The target is the SpoOB alpha-helical domain-containing protein from Radiobacillus, and the starting design is a 66-residue minibinder. Every structure and binding effect described here is computed, not measured.

Target sequence: MKDEEKIVELLSFYRHDWLNDLQLLMGYASMGKMDKVRDKIEAAIEAAKMERRISNLNMSKTALWVISFNWYHSNFRLTFSVFKDYGNLSMFDESIHKQAVEFVQVLERCSDEMEMYEGTFLIQPFNEERTEVILSFQGKFSEEESLRSALDTPDLENVIVEKEEEEIMTCSMSWICDSK

Starting design: SLYFTRREAIDFHEASQSAISGDEEGLRRVLKRLSPESFEKFIELAKENLDPDQVEFIKEEYEKVR

In silico complex, binder last:
Amino acid sequence: MKDEEKIVELLSFYRHDWLNDLQLLMGYASMGKMDKVRDKIEAAIEAAKMERRISNLNMSKTALWVISFNWYHSNFRLTFSVFKDYGNLSMFDESIHKQAVEFVQVLERCSDEMEMYEGTFLIQPFNEERTEVILSFQGKFSEEESLRSALDTPDLENVIVEKEEEEIMTCSMSWICDSK
Amino acid sequence: SLYFTRREAIDFHEASQSAISGDEEGLRRVLKRLSPESFEKFIELAKENLDPDQVEFIKEEYEKVR
């Protein structure tokens, strides 16, 4: 796909989402539910702040992947939070992006197409000098041993698999980055 | 204090999203997993990043599961 065609596709996804938000706001306003209107606007502003923060870390491949994730996945959903909006993580972009893609591919192979998997992508301070990037997904995995085996690979760093409830697992990985 | 473990960061994000969306059951599920110390860290985070009504909602739901 040519760069221009890809950009137009991404703009179409983004336009569709903000038009859906506007339609919801018009619906609440027409029903006189102004508290719901305010709540939705505040949520949209917060989401825009998080997009700006992830975009400002010089991690273009990773940022694009995170922001666009939900447009290209049906039963995997991703939200993200950036608790630190300074620094330069460009040295880690390629590695994090490659591993994040692989991590999700492994989880998809172990997943049930009829189940929903909820994920988070987080960037937070690790200590005064380092930043932690976390990717996590939670959902139903009926084959626990197969999941653990598939995630036990040198291609993925710092993987943790935790059991929450019957068949509900949280799978996460993290990267510790120098933020200079 | 200023720093969160990986588990805390994941839990705090999930709890924040549940509080924003008004998901009582999702919020209580996370809050049940938090130690009192982790809950105090979460409340500090929530006061900085969430609306006062959402912070009060979190406190109310925590009383139901503590």
């Amino acid at each position: 796909m040519k760069d221009e065609e890809k950009i137009v596709e991404l703009l179409s996804f983004y336009r569709h989402d903000w038009l859906n938000d506007l339609q919801l706001l018009m619906g609440y306003a027409s029903m006189g539910k102004m508290d719901k209107v305010r709540d939705k606007i505040e949520a949209a502003i917060e989401a825009a702040k998080m997009e700006r923060r992830i975009s400002n870390l010089n991690m273009s491949k990773t940022a694009l992947w995170v922001i666009s994730f939900n447009w290209y996945h049906s039963n995997f959903r991703l939200t993200f939070s950036v608790f630190k909006d300074y620094g330069n993580l460009s040295m880690f972009d390629e590695s994090i992006h490659k591993q994040a893609v692989e991590f999700v591919q492994v989880l998809e192979r172990c997943s049930d197409e009829m189940e929903m998997y909820e994920g988070t992508f987080l960037i937070q301070p690790f200590n005064e000098e380092r930043t932690e990037v976390i990717l996590s997904f939670q959902g139903k995995f009926s084959e626990e041993e197969s999941l653990r085996s598939a995630l036990d690979t040198p291609d993925l760093e710092n993987v943790i698999v935790e059991k929450e409830e019957e068949e509900i697992m949280t799978c996460s990985m993290s990267w510790i980055c120098d933020s200079k | 204090s200023l720093y969160f473990t990986r588990r805390e960061a994941i839990d705090f994000h999930e709890a924040s999203q549940s509080a924003i969306s008004g998901d009582e059951e999702g919020l209580r599920r996370v809050l049940k997993r938090l130690s009192p110390e982790s809950f105090e860290k979460f409340i500090e985070l929530a006061k900085e990043n969430l609306d006062p009504d959402q912070v009060e909602f979190i406190k109310e739901e925590y009383e139901k599961v503590r």

The binder's first helix lies across the target's strands. Its Arg6 reaches target Ile134, Ile160 and Ser172, Arg7 forms salt bridges with Glu162 and Glu164, and Ile10 rests on Ile134 and Ser136. Binder His13 hydrogen-bonds to target Thr79 and Ser81. Ahead of this helix, binder Tyr3 and Phe4 meet the target from Gln124 to Asn127. Each step is compared with the working design, the best so far.

How does changing binder Arg6 to Asn affect the starting design?

Prediction: It probably performs about as well. Arginine packs and hydrogen-bonds widely along the target's strands, whereas the shorter asparagine keeps only Ile134. Binder Ile10 also loses its packing, while binder Asn49 gains a hydrogen bond to target Arg53. Arginine's long reach seems dispensable here, but with no gain, Arg6 stays.

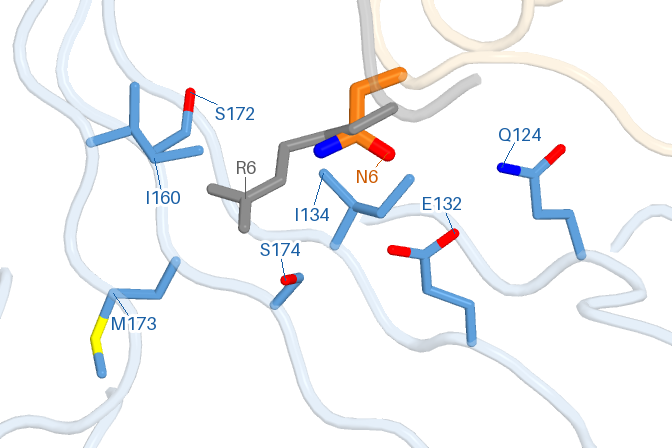
Binder Arg6 to Asn near target Ile134, Ile160 and Ser172, with the old side chain gray, the new one orange and target residues blue. These views use one predicted model apiece and draw its polar contacts as dashes; the text goes by what most predictions agree on, which may be fewer bonds.

Is it true that binder Arg7 to Glu with Leu45 to Phe leaves binding unaffected?

Prediction: No, binding drops sharply. The variant has no reliable placement on the target. Arg7 pairs with target Glu162 and Glu164, which a glutamate would tend to repel, while Leu45, in the third helix, only grazes target Phe83. Charge reversal is a plausible cause, though this pair cannot establish it.

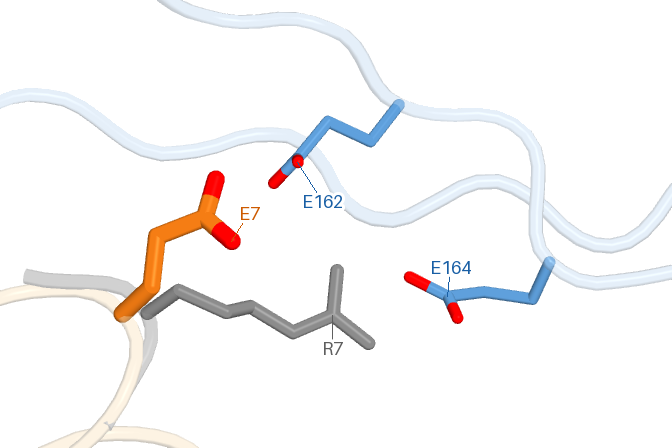
Arg7 to Glu, overlaid on the earlier pose, with target Glu162 and Glu164.

Is binder Asp51 to Ser an improvement or a regression?

Prediction: An improvement. Asp51 sits in a loop close to target Glu42, placing negative charges together. The neutral serine makes no lasting target contact, so the gain probably comes from relieving repulsion. Ser51 joins the working design.

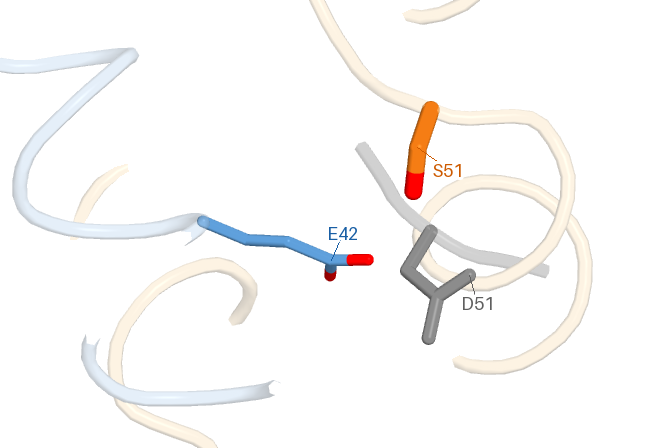
Asp51 to Ser beside target Glu42.

Is binder Tyr3 to His with Ile10 to Met harmful or helpful?

Prediction: Very harmful. Tyrosine lies along target Pro125, Phe126 and Asn127 and hydrogen-bonds to the Glu128 backbone. The smaller histidine engages only Phe126. Methionine packs against target Ser136 as isoleucine does, and a new salt bridge from binder Glu48 to target Lys84 does not rescue the pair. Reduced coverage at position 3 may matter, although methionine's flexibility could also cost something.

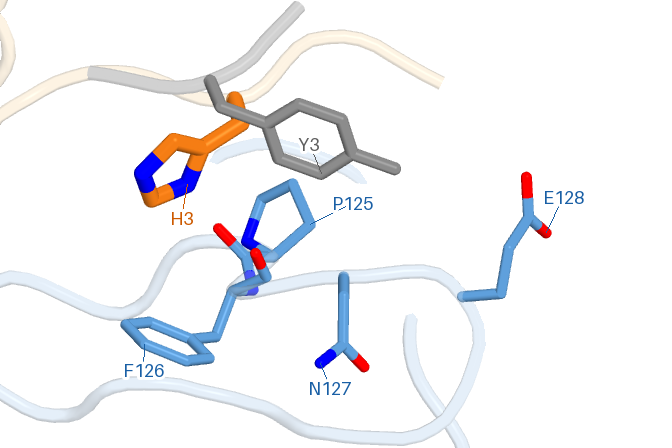
Tyr3 to His with target Pro125, Phe126, Asn127 and Glu128.

How does binder Arg7 to Glu alone compare with the working design?

Prediction: It probably falls far short. Again no dependable pose emerges, so this substitution is enough to do the damage in the present sequence. The likely reason is that it removes the salt bridges to target Glu162 and Glu164 and adds negative charge facing an acidic surface, with nothing to offset it.

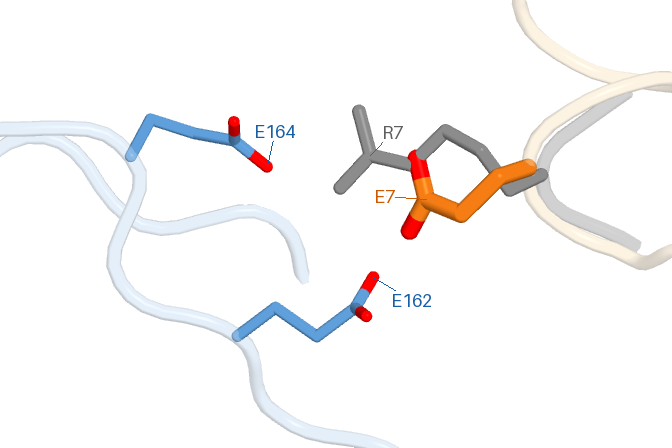
Arg7 to Glu, superimposed on the earlier pose, beside target Glu162 and Glu164.

Does binder Phe4 to Trp with Ser51 to Gly leave binding unchanged?

Prediction: No, binding drops. Tryptophan still packs against target Phe83 and Gln124, but the backbone hydrogen bond to Gln124 disappears, and binder Tyr3 loses target Pro125. Neither serine nor glycine holds a target contact at position 51. The larger ring may displace the opening loop, or glycine may loosen its own loop.

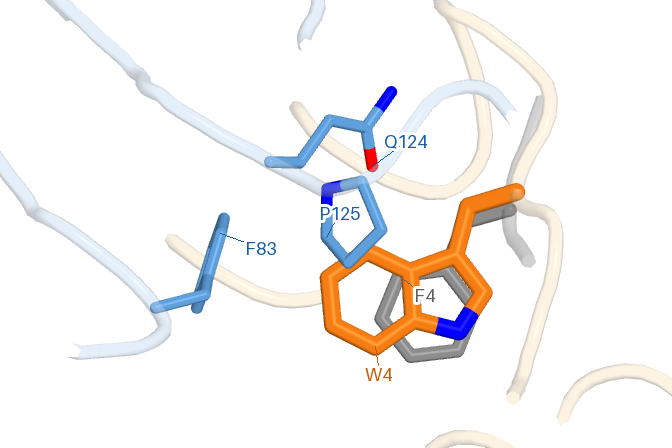
Phe4 to Trp with target Phe83, Gln124 and Pro125.

Is binder Arg6 to Asp with Arg7 to Thr a gain or a setback?

Prediction: A large setback. No credible pose remains to replace Arg6's contacts along the strands and Arg7's salt bridges. Neutral asparagine was tolerated at position 6, but this pair removes both positive charges and adds a negative one near target Glu162 and Glu164, which probably makes the surfaces electrically incompatible.

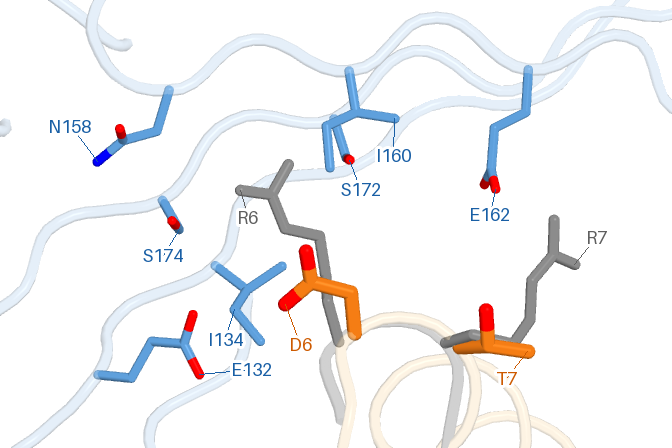
Arg6 to Asp and Arg7 to Thr, overlaid on the earlier pose, with target Ile134, Ile160, Glu162 and Ser172.

Does binder Arg7 to Glu with Glu14 to Arg harm or help the complex?

Prediction: It helps. Glu7 makes no persistent target contact, and Arg14, unlike the detached glutamate it replaces, brushes target Thr120 and Gln138. Binder Arg6 leaves target Ile160 and takes over the salt bridge to Glu162. Since Glu7 alone fared badly, Arg14 evidently compensates, perhaps because the exchange preserves the first helix's net charge. Both substitutions are carried forward, even though binder Asp53 now lies near the like charge of target Glu42.

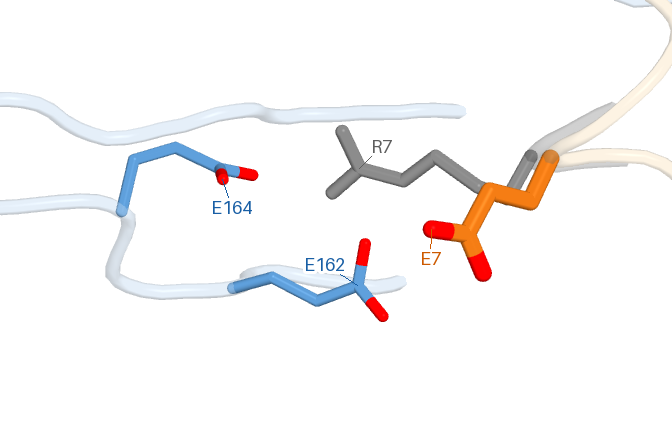
Arg7 to Glu with target Glu162 and Glu164.

How does binder Arg14 to Glu with Gln54 to Met measure up to the working design?

Prediction: It probably does much worse. The light contacts of Arg14 with target Thr120 and Gln138, and of fourth-helix Gln54 with target Glu46, give way to an uncertain pose. Positions 7 and 14 are both glutamate again, a combination that has already fared poorly. That supports the charge explanation, though methionine may contribute.

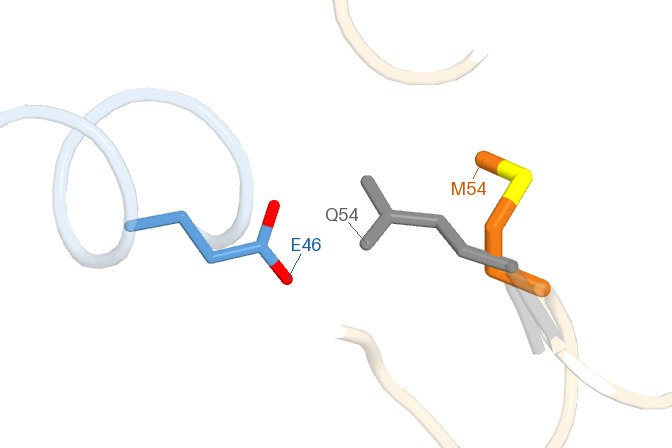
Gln54 to Met, laid over the earlier pose, near target Glu46.

Is binding indifferent to binder Ala9 to Ser with Asn49 to Thr?

Prediction: No, binding weakens. Ala9, in the first helix, lightly touches target Phe83, Leu122, Gln124 and Ile134, and serine adds a hydrogen bond to Gln124. Threonine, however, loses Asn49's packing on target Met50 and its hydrogen bond to Arg53. Binder Arg6 also swaps Glu162 for its earlier contacts, and binder His13 and Ile20 lose target Ser81 and Ala43, respectively. These losses seem to outweigh the new bond.

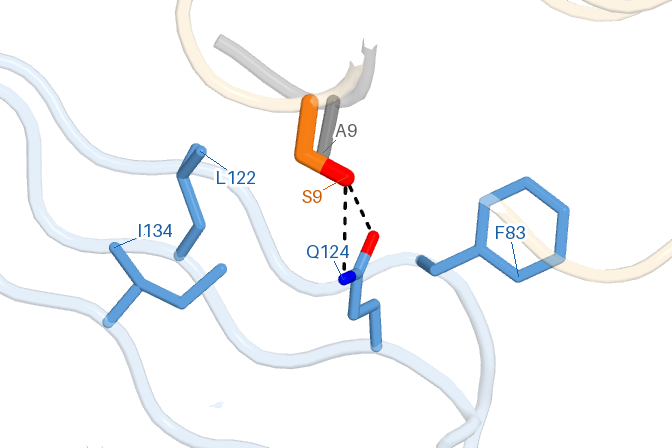
Ala9 to Ser among target Phe83, Leu122, Gln124 and Ile134.

Is binder Ala9 to Val with Ser51 to Gln an advance or a regression?

Prediction: A major regression. Valine packs more closely against target Phe83, Leu122 and Gln124, but binder Phe4 loses Phe83. Ser51, which by now hydrogen-bonds to target Glu42 and, through backbone, to Glu46, becomes a glutamine that merely rests on Glu42. Crowding by the branched valine and the lost hydrogen bonds are both plausible causes.

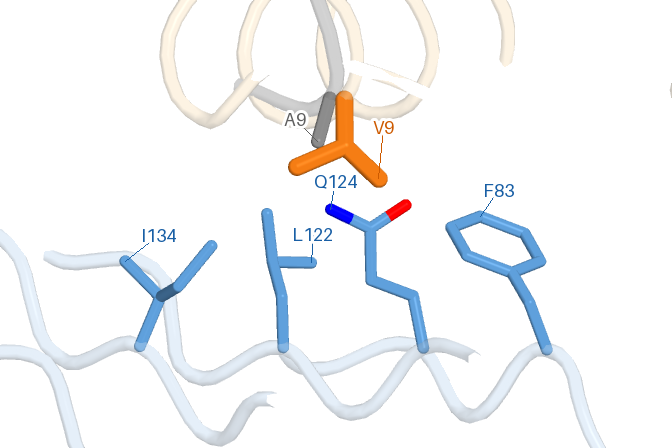
Ala9 to Val with target Phe83, Leu122, Gln124 and Ile134.

Is binder Ala9 to Phe with Leu45 to Phe helpful or harmful?

Prediction: Severely harmful. The variant finds no convincing pose. Ala9 and Leu45 both border target Phe83, so the pair adds considerable bulk around one residue. An aromatic ring may not fit where alanine's methyl group sits, but the substitutions are not tested separately.

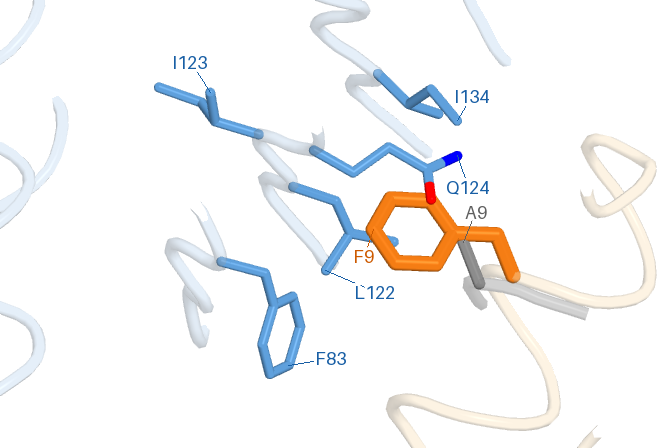
Ala9 to Phe amid target Phe83, Leu122, Ile123, Gln124 and Ile134.

How does binder Leu45 to Phe with Leu50 to Tyr fare against the working design?

Prediction: It probably outperforms it. Phenylalanine packs against target Phe83 as leucine does, and the loop tyrosine, like its predecessor, only skims target Glu46. Binder Asp53 no longer sits close to target Glu42, while binder Asn49 loses its bond to target Arg53. Aromatic packing or reduced repulsion could help, but the contacts do not settle which substitution matters. Both are kept, and the tolerance of Phe45 casts more suspicion on Phe9 in the previous step.

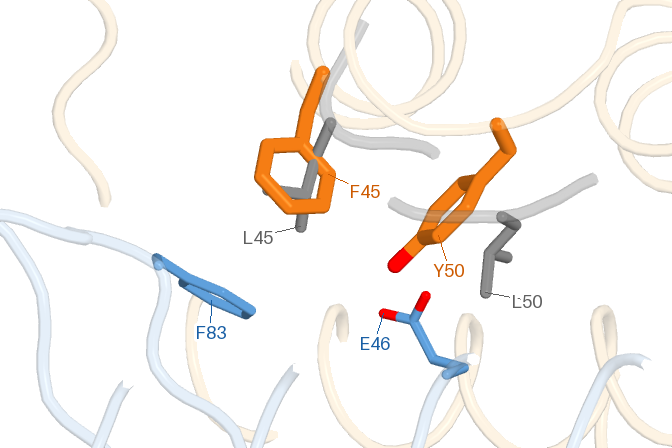
Leu45 to Phe and Leu50 to Tyr with target Phe83 and Glu46.

Is it true that binder Phe45 to Tyr makes no difference to binding?

Prediction: No, binding falls steeply. Tyrosine keeps the packing on target Phe83, and both it and binder Asn49 gain hydrogen bonds to target Arg53. Binder Arg6, however, loses its salt bridge to target Glu162. Accommodating the hydroxyl may shift the whole binder, although the contacts explain so large a loss only partly.

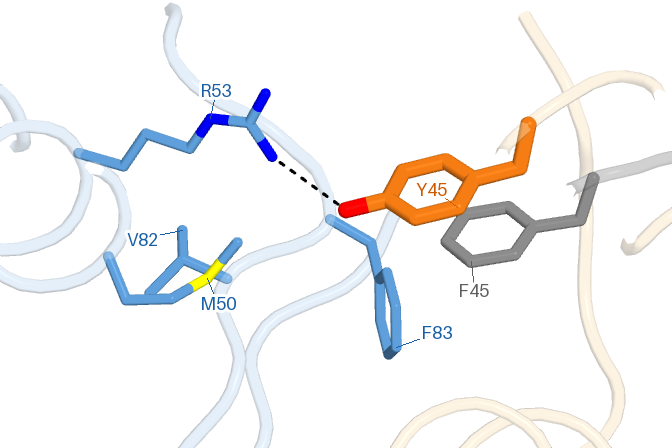
Phe45 to Tyr with target Met50, Arg53, Val82 and Phe83.

Is binder Ala9 to Val with Ile10 to Leu an improvement or a step back?

Prediction: A big step back. Ala9 and Ile10 both meet target Leu122 in the working design, and the variant cannot be placed with confidence. Changing the shape of both neighbors may stop the helix from seating against the strands.

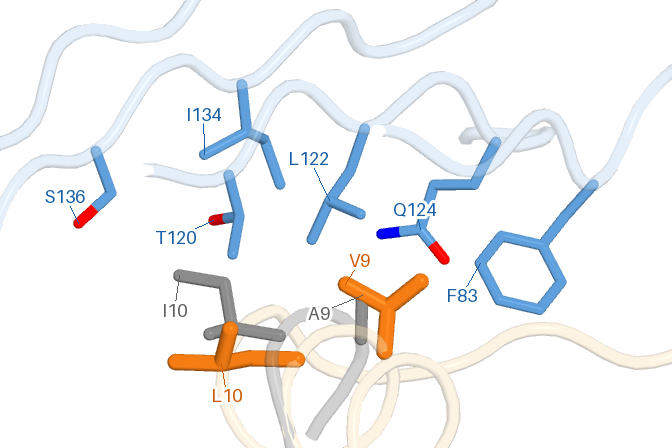
Ala9 to Val and Ile10 to Leu with target Phe83, Leu122, Ile134 and Ser136.

Does binder Arg6 to Met with Ala9 to Val help or hurt?

Prediction: It hurts badly. Again the pose is unreliable. Methionine cannot reproduce Arg6's salt bridge to target Glu162, which may matter more now that Arg7 is gone. Every variant with a larger residue at position 9 has also lost ground, suggesting limited room, though each carries a second substitution.

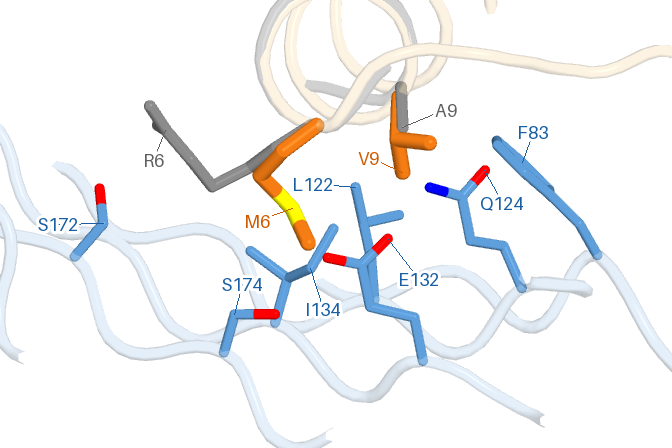
Arg6 to Met and Ala9 to Val, overlaid on the earlier pose, with target Phe83, Leu122, Gln124, Ile134 and Ser172.

The best design overall carries Arg7 to Glu, Glu14 to Arg, Leu45 to Phe, Leu50 to Tyr and Asp51 to Ser. It is predicted to bind far better than the start, with a confidently modelled interface.

Final design: SLYFTREEAIDFHRASQSAISGDEEGLRRVLKRLSPESFEKFIEFAKENYSPDQVEFIKEEYEKVR

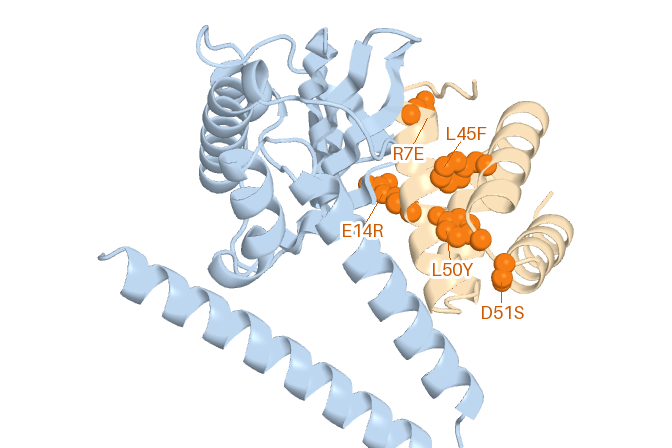
The final complex, with the target pale blue, the binder pale orange and side chains that differ from the start as orange spheres.

The predictions favor a binder whose first helix fits closely against the target's strands, with a small Ala9, a hydrophobic Ile10 on target Leu122, and His13 bonding to target Thr79 and Ser81. His13 is never varied, nor is binder Ile20, which packs on target Glu42, Ala43 and Glu46. Aromatic binder residues complete the interface: Tyr3 along target Pro125 to Asn127, and Phe4 and Phe45 on target Phe83, with Phe45 accepted alongside Tyr50.

They also favor attention to charge: binder Arg6 paired with target Glu162, an arginine at binder position 7 or 14, and neutral residues near target Glu42, such as Ser51 and the hydrogen-bonding Gln54. They disfavor making the first helix more negative, adding a hydroxyl to Phe45 and, less certainly, enlarging Ala9.